The starting design is a nanobody that sits against a putative cellobiose-specific phosphotransferase enzyme IIB component from the Terrabacteria group, possibly one domain of that protein, using both its CDR loops and its framework. All structures and outcomes described here are computational predictions, and none has been measured. Residues are numbered sequentially along each chain, not by an antibody scheme.

Target sequence: MKKITLLCAAGMSTSMLVKAMQKAAADENFECEIAAFPTSEAKEKAAGSDVILLGPQVRFQKGKIAELLPGIPVEAIDMRMYGRMDGAGVLKFAREKMNA

Starting nanobody: QVKLEESGGGLVQAGRSLRLSCAASEHNDSIQLMGWFRQAPGKERESVAVILVRIDLTSYADSVKGRFTISRDNAKKTLYLQMNSLKPEDTAVYYCAAMYDDEDEDDSWGQGTQVTVSS

The predicted pose of the binder on its target:
Amino acid sequence: MKKITLLCAAGMSTSMLVKAMQKAAADENFECEIAAFPTSEAKEKAAGSDVILLGPQVRFQKGKIAELLPGIPVEAIDMRMYGRMDGAGVLKFAREKMNA
Amino acid sequence: QVKLEESGGGLVQAGRSLRLSCAASEHNDSIQLMGWFRQAPGKERESVAVILVRIDLTSYADSVKGRFTISRDNAKKTLYLQMNSLKPEDTAVYYCAAMYDDEDEDDSWGQGTQVTVSS
Repeated sequence: MKKITLLCAAGMSTSMLVKAMQKAAADENFECEIAAFPTSEAKEKAAGSDVILLGPQVRFQKGKIAELLPGIPVEAIDMRMYGRMDGAGVLKFAREKMNA
Repeated sequence: QVKLEESGGGLVQAGRSLRLSCAASEHNDSIQLMGWFRQAPGKERESVAVILVRIDLTSYADSVKGRFTISRDNAKKTLYLQMNSLKPEDTAVYYCAAMYDDEDEDDSWGQGTQVTVSS
């Protein structure tokens, strides 16, 4: 089971994007866990992830998150995909980054 | 890279209002996000309010929803943060930032403006 973790600013919910990604994963028969947490919880909640995706509001923390969770790919979500709630696009991006 | 200059900070009593301004040096079509961020002493910088500029999508931290409003005036190249019903926990240095399409482009940050809310 693959684990995809989204990190966001506290209260700047990505719940609609997570739901769209979960739907895309189901449509593709891709078995994974997709969840979003605030960056303050990254060490505990993103541990063991196959990929970490950053909301645009917290992409400035990419370097810090990568240092905190070494060995896990940390990538910023494309702002256009984020704004469109493009769950299939973001899921495809995540799958490419976890296999790289 | 645009240059950003914040203004409008100060000392205010809890329950009062402040309006922050962020003047940009130029219009830049590569900017995807503008926003306000804050850092209290001993804490990490956090996002307060952002606009995804190409779709005018605003987003707010839960701690400020209903109290703060982000807006912008493209003709004046100015981003605003209206801060109502201020609380002591809003005390921080407030930064304006612009983030670009190219992830390798360094974000633009202002120098910050201090907001202090007394009880």

The binder's Phe37, Arg45, Met99 and Trp109 gather around target Phe60, while CDR1 and CDR2 cover target Pro56, Gln57, Met79 and Tyr82. CDR3 forms salt bridges with target Arg59 and Lys62. Each round makes substitutions in the best binder so far, called the reference, and is judged against it.

The first round makes Leu52Phe in CDR2, and computed binding stays level. Leucine rests against target Tyr82, and phenylalanine keeps that contact while also reaching Pro56 and Gln57. The site seems to accommodate a larger hydrophobic group without rewarding it, so leucine stays.

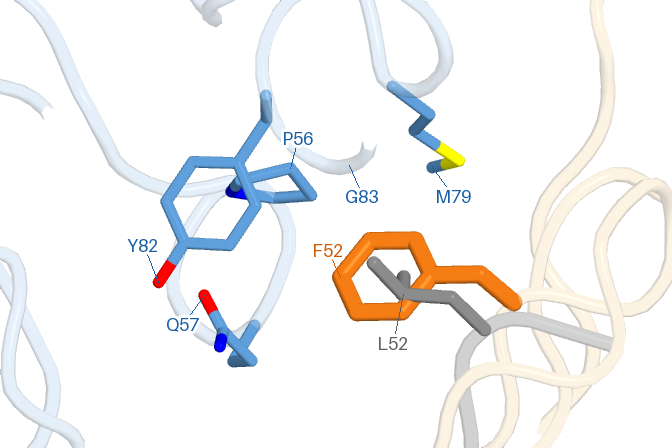
Leu52Phe near target Pro56, Gln57 and Tyr82, with the old side chain gray, the new one orange and target residues blue. The close-ups each come from a single predicted structure, whose polar contacts are dashed; a bond that most other predictions lack is treated as absent in the text.

Round two combines Leu33Pro in CDR1 with Ser59Gly in CDR2, and computed binding goes down. Leu33 had lain against target Pro56 and Met79, and Ser59 against target Met12, but the variant cannot be placed reliably. Lost packing or altered backbone flexibility could be responsible, at either position. Both substitutions are discarded.

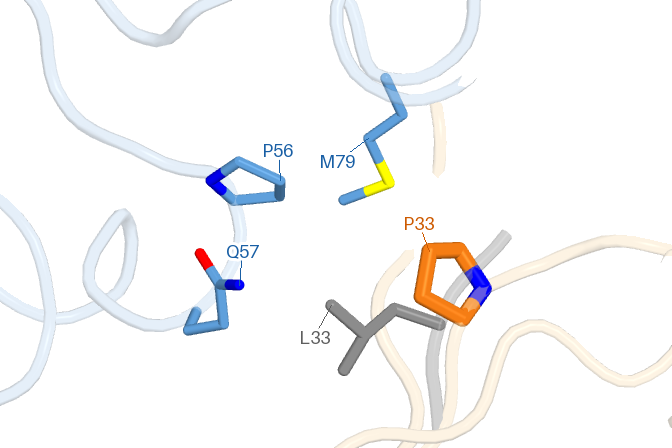
Leu33Pro near target Pro56, Gln57 and Met79, with the variant laid onto the earlier design's pose.

With Leu52Val in round three, computed binding falls and the binder's placement is uncertain. Valine is shorter than leucine and branches next to the backbone, so it may fail to reach target Tyr82. Since phenylalanine was tolerated, length probably matters here as well as hydrophobicity. Leucine is retained.

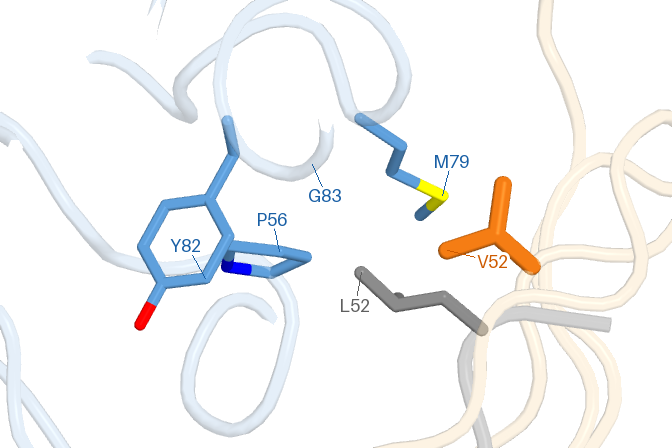
Leu52Val beside target Pro56, Met79 and Tyr82.

Round four introduces Thr58Ile in CDR2, and computed binding goes up. Neither side chain touches the target consistently, and elsewhere binder Met99 loses its contact with target Arg59, so the contacts do not explain the gain. Isoleucine may support the loop from within the binder. This variant becomes the reference.

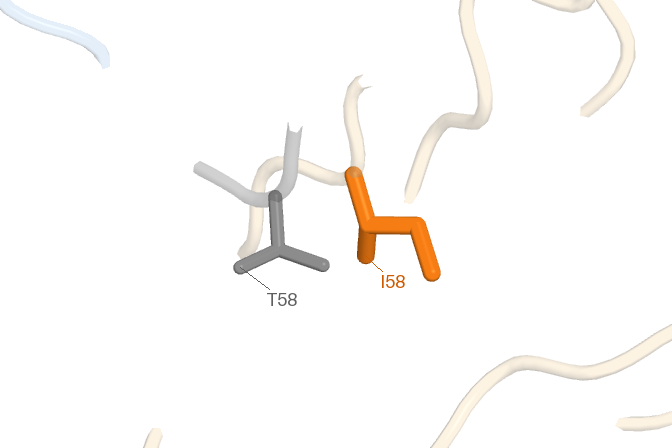
Thr58Ile, with no target residue close enough to be drawn.

Arg54Gln in CDR2 and Asp107Gln in CDR3, paired in round five, leave computed binding about the same. Arg54 has no lasting contact in this reference, and its replacement only grazes target Arg80. Gln107 trades the salt bridge with target Arg59 for contact with Phe60, while binder Met99 returns to Arg59. The bridge may be dispensable, or its loss may be offset. Neither substitution is kept.

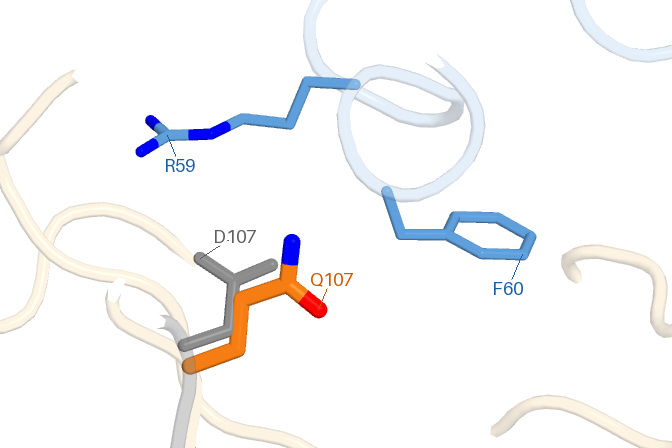
Asp107Gln beside target Arg59 and Phe60.

Round six tests Asn28Asp in CDR1, with no appreciable change in computed binding. Neither residue engages the target, so the added negative charge has no evident partner. The reference stands.

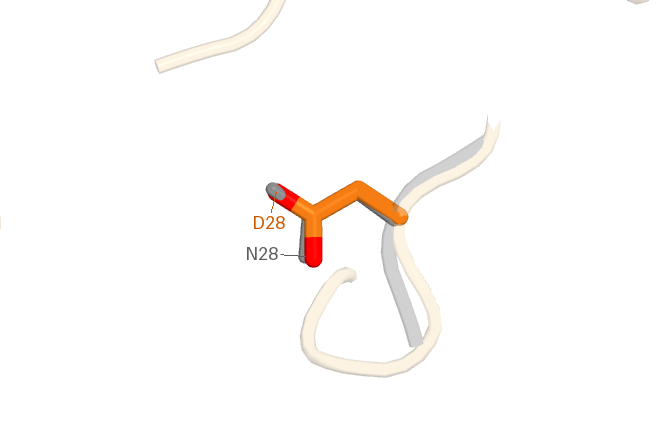
Asn28Asp, with the old binder laid onto the new pose and no target residue close enough to be drawn.

After Glu105Leu in round seven, computed binding holds steady. This CDR3 position makes no persistent target contact whether acidic or hydrophobic. Binder Met99 regains its contact with target Arg59 to no apparent benefit, and Glu105 remains.

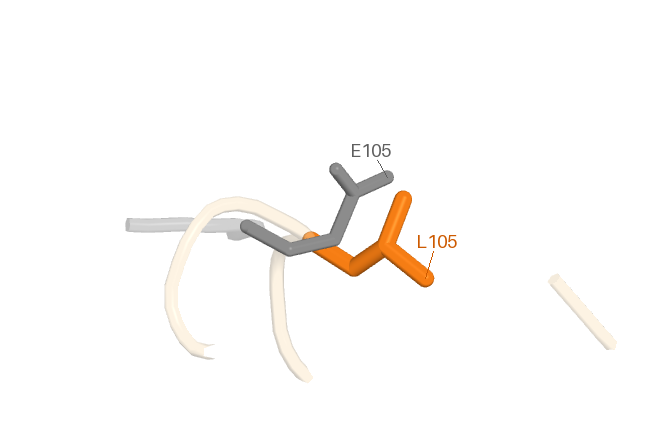
Glu105Leu, with no target residue near enough to show.

Round eight joins Leu52Pro to Ser59Gly, and computed binding drops, with no dependable bound arrangement. In the reference, Leu52 touches target Pro56, Met79 and Tyr82, while Ser59 meets target Met12 and hydrogen-bonds to Gln57. Proline lacks leucine's reach, and glycine has no hydroxyl to offer. Ser59Gly has now appeared in two weaker variants, but always with a proline, so its own cost is unknown. The pair is set aside.

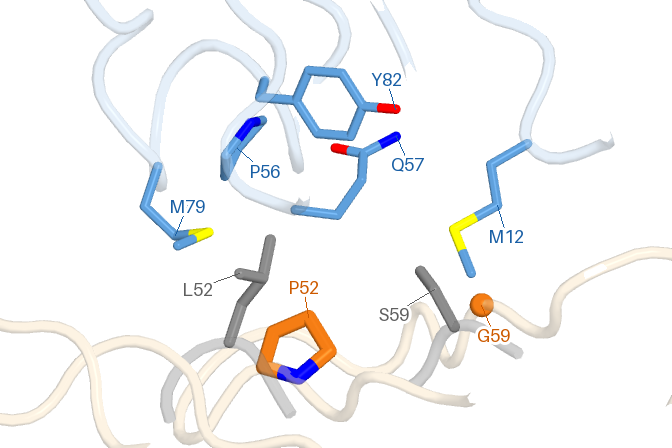
Leu52Pro and Ser59Gly among target Met12, Pro56, Gln57, Met79 and Tyr82.

Glu103Asp, in round nine, makes little difference to computed binding. The CDR3 glutamate forms a salt bridge with target Lys62 and a hydrogen bond to the backbone of Ala76, but also lies near the like charge of Glu75. The shorter aspartate gives up all of these, so attraction and repulsion may roughly cancel. Glutamate is carried forward.

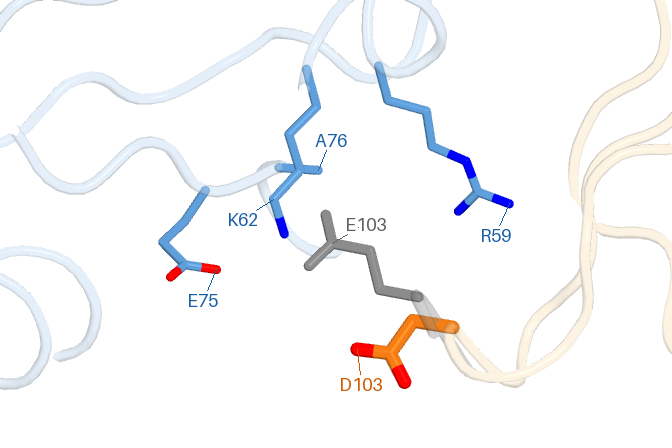
Glu103Asp near target Lys62, Glu75 and Ala76.

Round ten makes Gln32Gly in CDR1, and computed binding goes up sharply. Glutamine pressed against target Met79, whereas glycine only brushes it. Less contact is favored here, perhaps because the side chain crowded the methionine, or because glycine permits a backbone shape that other residues adopt poorly. The variant becomes the reference.

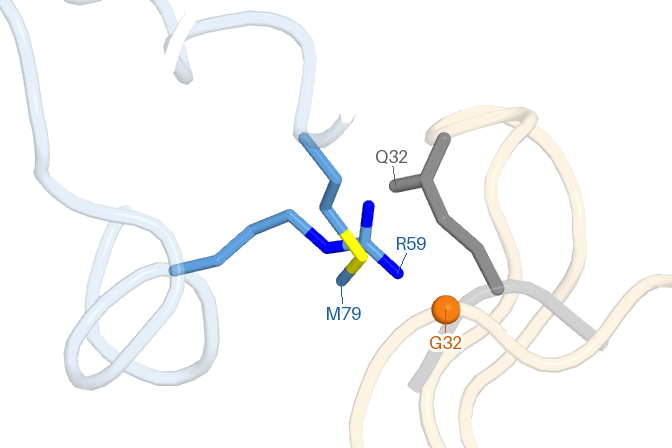
Gln32Gly near target Arg59 and Met79.

Round eleven applies Glu103Ala and Asp107Pro, which together lower computed binding. In this reference, Glu103 lies against target Ala76 and near Glu75, and Asp107 forms its salt bridge with target Arg59. Ala103 makes only glancing contact with Arg59 and Ala76, as does Pro107 with Phe60. Earlier variants gave up a salt bridge at either position without penalty, so the cause may be proline's constraint on CDR3 or the removal of both charges at once. Neither substitution is adopted.

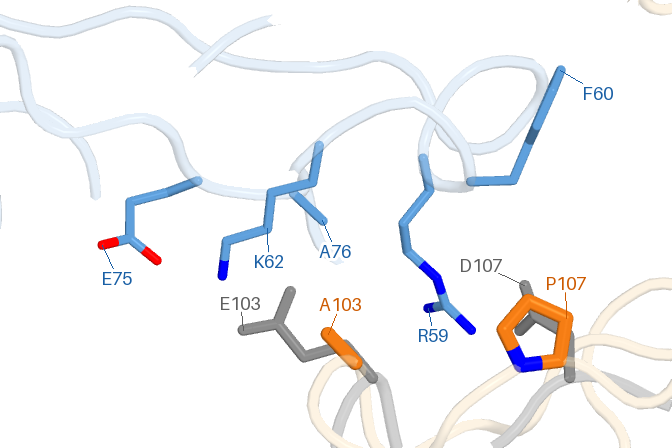
Glu103Ala and Asp107Pro near target Arg59, Phe60, Lys62, Glu75 and Ala76.

Computed binding under Tyr100Leu, in round twelve, goes down. This CDR3 residue hydrogen-bonds to target Arg59 through its backbone, and leucine preserves that bond. Farther away, binder Asp62 loses its hydrogen bond to the backbone of target Gly11. The aromatic ring may help hold the loop, and through it the binder's seating. Tyrosine stays.

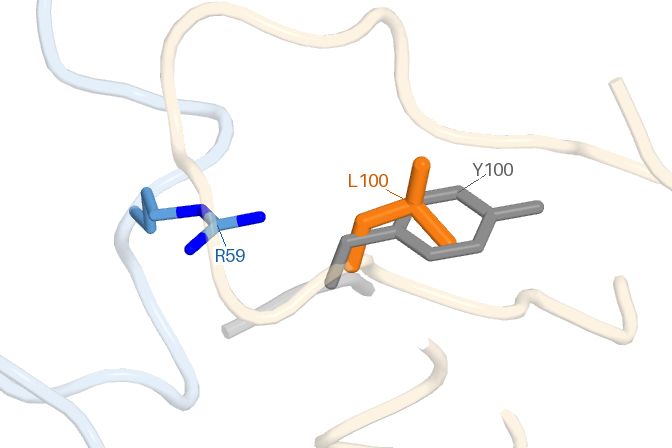
Tyr100Leu beside target Arg59.

Round thirteen tries Leu57Pro in CDR2, and computed binding declines. Neither residue has a regular target contact, although binder Val50 now reaches target Met12 and binder Ile55 reaches target Arg84. These additions do not account for a loss, which may instead reflect proline straining the loop. The reference is unchanged.

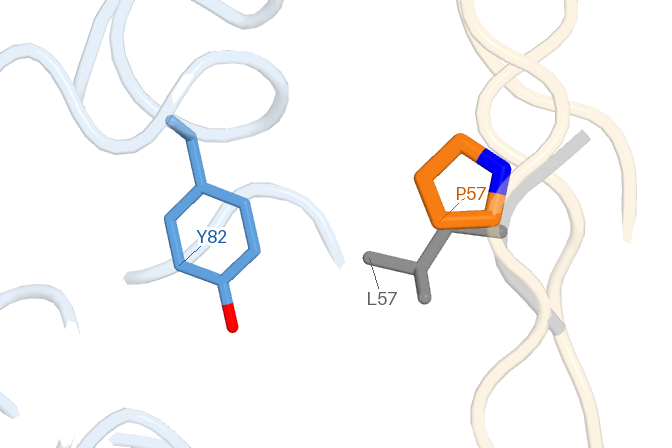
Leu57Pro near target Tyr82.

Val50Tyr, the CDR2 substitution of round fourteen, weakens computed binding. Valine touches target Gln57, and tyrosine adds Met12, but its neighbors in the binder pay for this. Ser47 now rests on Gln57 without hydrogen-bonding to its backbone, Leu52 leaves target Tyr82, and Ser59 leaves Met12. The ring appears too bulky for this closely fitted patch, so valine is kept.

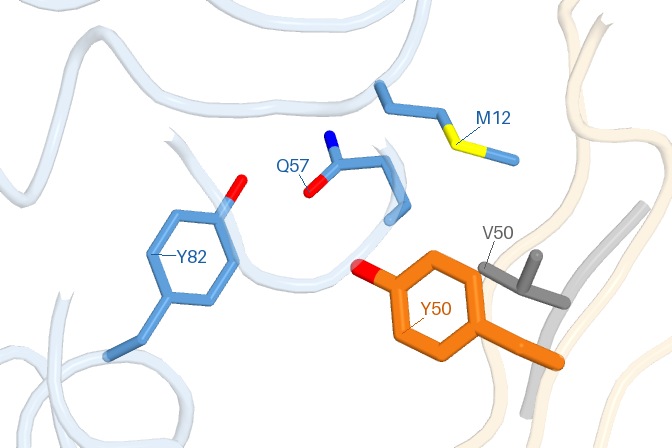
Val50Tyr among target Met12, Gln57 and Tyr82.

In round fifteen, Gly32Ala sends computed binding down. The methyl group restores fuller contact with target Met79, while binder Arg54 comes against target Arg80 and binder Ser59 gains a hydrogen bond to target Gln57. As with glutamine, more contact at position 32 accompanies a poorer prediction, suggesting that even a minimal side chain is unwelcome. Glycine remains.

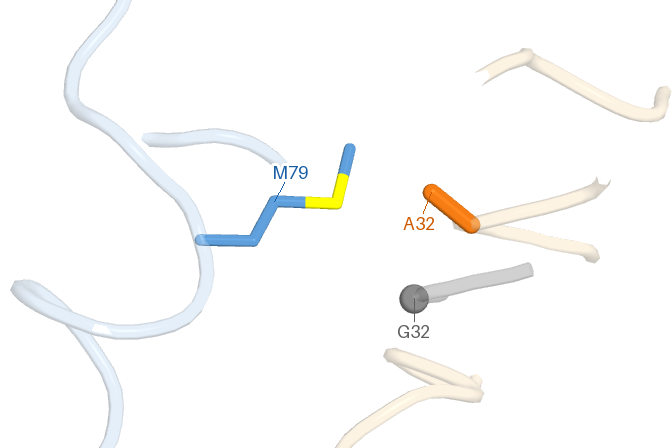
Gly32Ala beside target Met79.

Round sixteen substitutes Gly32Val, and computed binding goes down steeply. Glycine's light touch on target Met79 gives way to a complex whose geometry is uncertain. Size alone is an incomplete explanation, since the longer glutamine allowed a defined pose. Valine's branching next to the backbone may be especially awkward in this loop, and it is rejected.

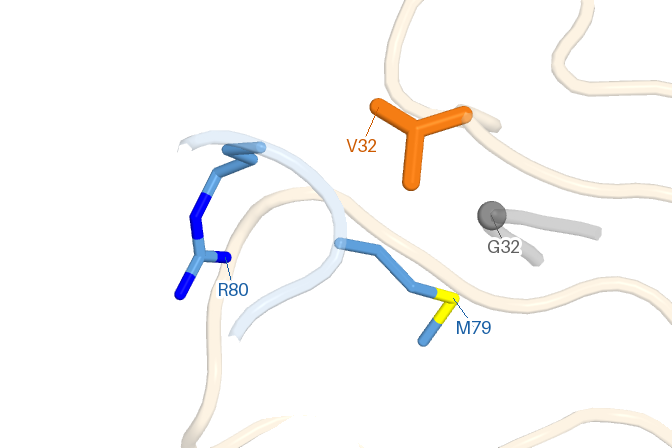
Gly32Val near target Met79 and Arg80.

Tyr100Val in round seventeen reduces computed binding. The backbone hydrogen bond to target Arg59 survives, so the contacts leave the loss unexplained. Two aliphatic replacements have now fared worse, which suggests a structural role for tyrosine's ring or hydroxyl. The reference keeps Tyr100.

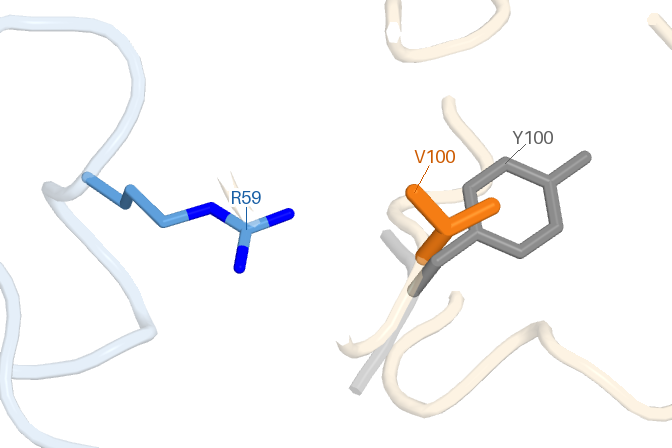
Tyr100Val beside target Arg59.

Round eighteen couples Val53Thr in CDR2 with Asp101Glu in CDR3, and computed binding rises. Position 53 has no sustained target contact with either residue. Asp101 only skimmed target Arg59, Met79 and Arg80, whereas the longer glutamate settles against Arg80, and binder Val50 gains contact with target Met12. An acidic side chain plausibly suits the arginine, although no salt bridge is predicted and neither substitution was tested alone. Both enter the reference.

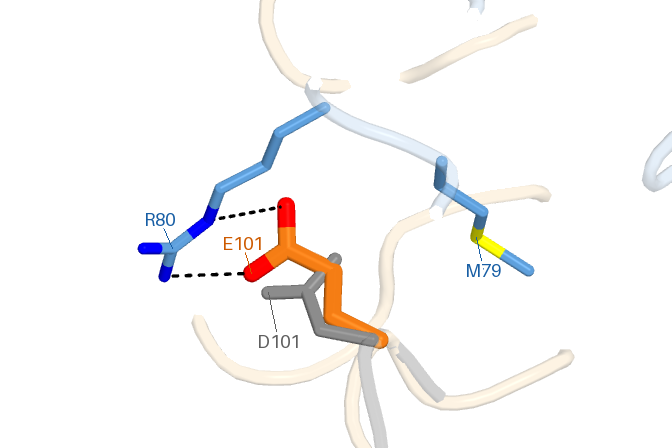
Asp101Glu near target Met79 and Arg80.

The best design overall therefore carries Gln32Gly, Val53Thr, Thr58Ile and Asp101Glu. Its computed binding is far above that of the starting nanobody, and its interface is predicted with confidence.

Final nanobody: QVKLEESGGGLVQAGRSLRLSCAASEHNDSIGLMGWFRQAPGKERESVAVILTRIDLISYADSVKGRFTISRDNAKKTLYLQMNSLKPEDTAVYYCAAMYEDEDEDDSWGQGTQVTVSS

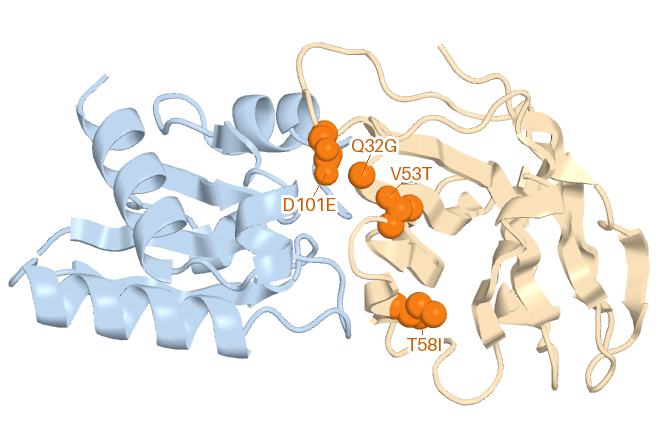
The whole final complex, with the target pale blue, the binder pale orange and the side chains that differ from the start as orange spheres.

For this target, the predictions favor a binder that surrounds target Phe60 with Phe37, Arg45, Met99 and Trp109, and meets the backbone of target Ala10, Gly11 and Gln57 through the polar framework residues Asp62, Lys65 and Ser47. These contacts persist in the final model, though the residues were never varied. Near target Pro56, Met79 and Tyr82, the favored arrangement has Leu33, a hydrophobic side chain of at least leucine's length at position 52 and, most clearly, glycine at position 32. Position 50 does better with compact valine than with tyrosine, position 58 with isoleucine than with threonine, and position 100 with tyrosine than with leucine or valine. Acidic CDR3 residues face target Arg59, Lys62 and Arg80, with Glu101 favored in combination with Thr53, although neither salt bridge appears essential by itself. The predictions discourage a side chain at position 32, a shortened one at 52, bulk at 50, and proline in the CDRs, which accompanied a loss wherever it was tried but was isolated only at position 57.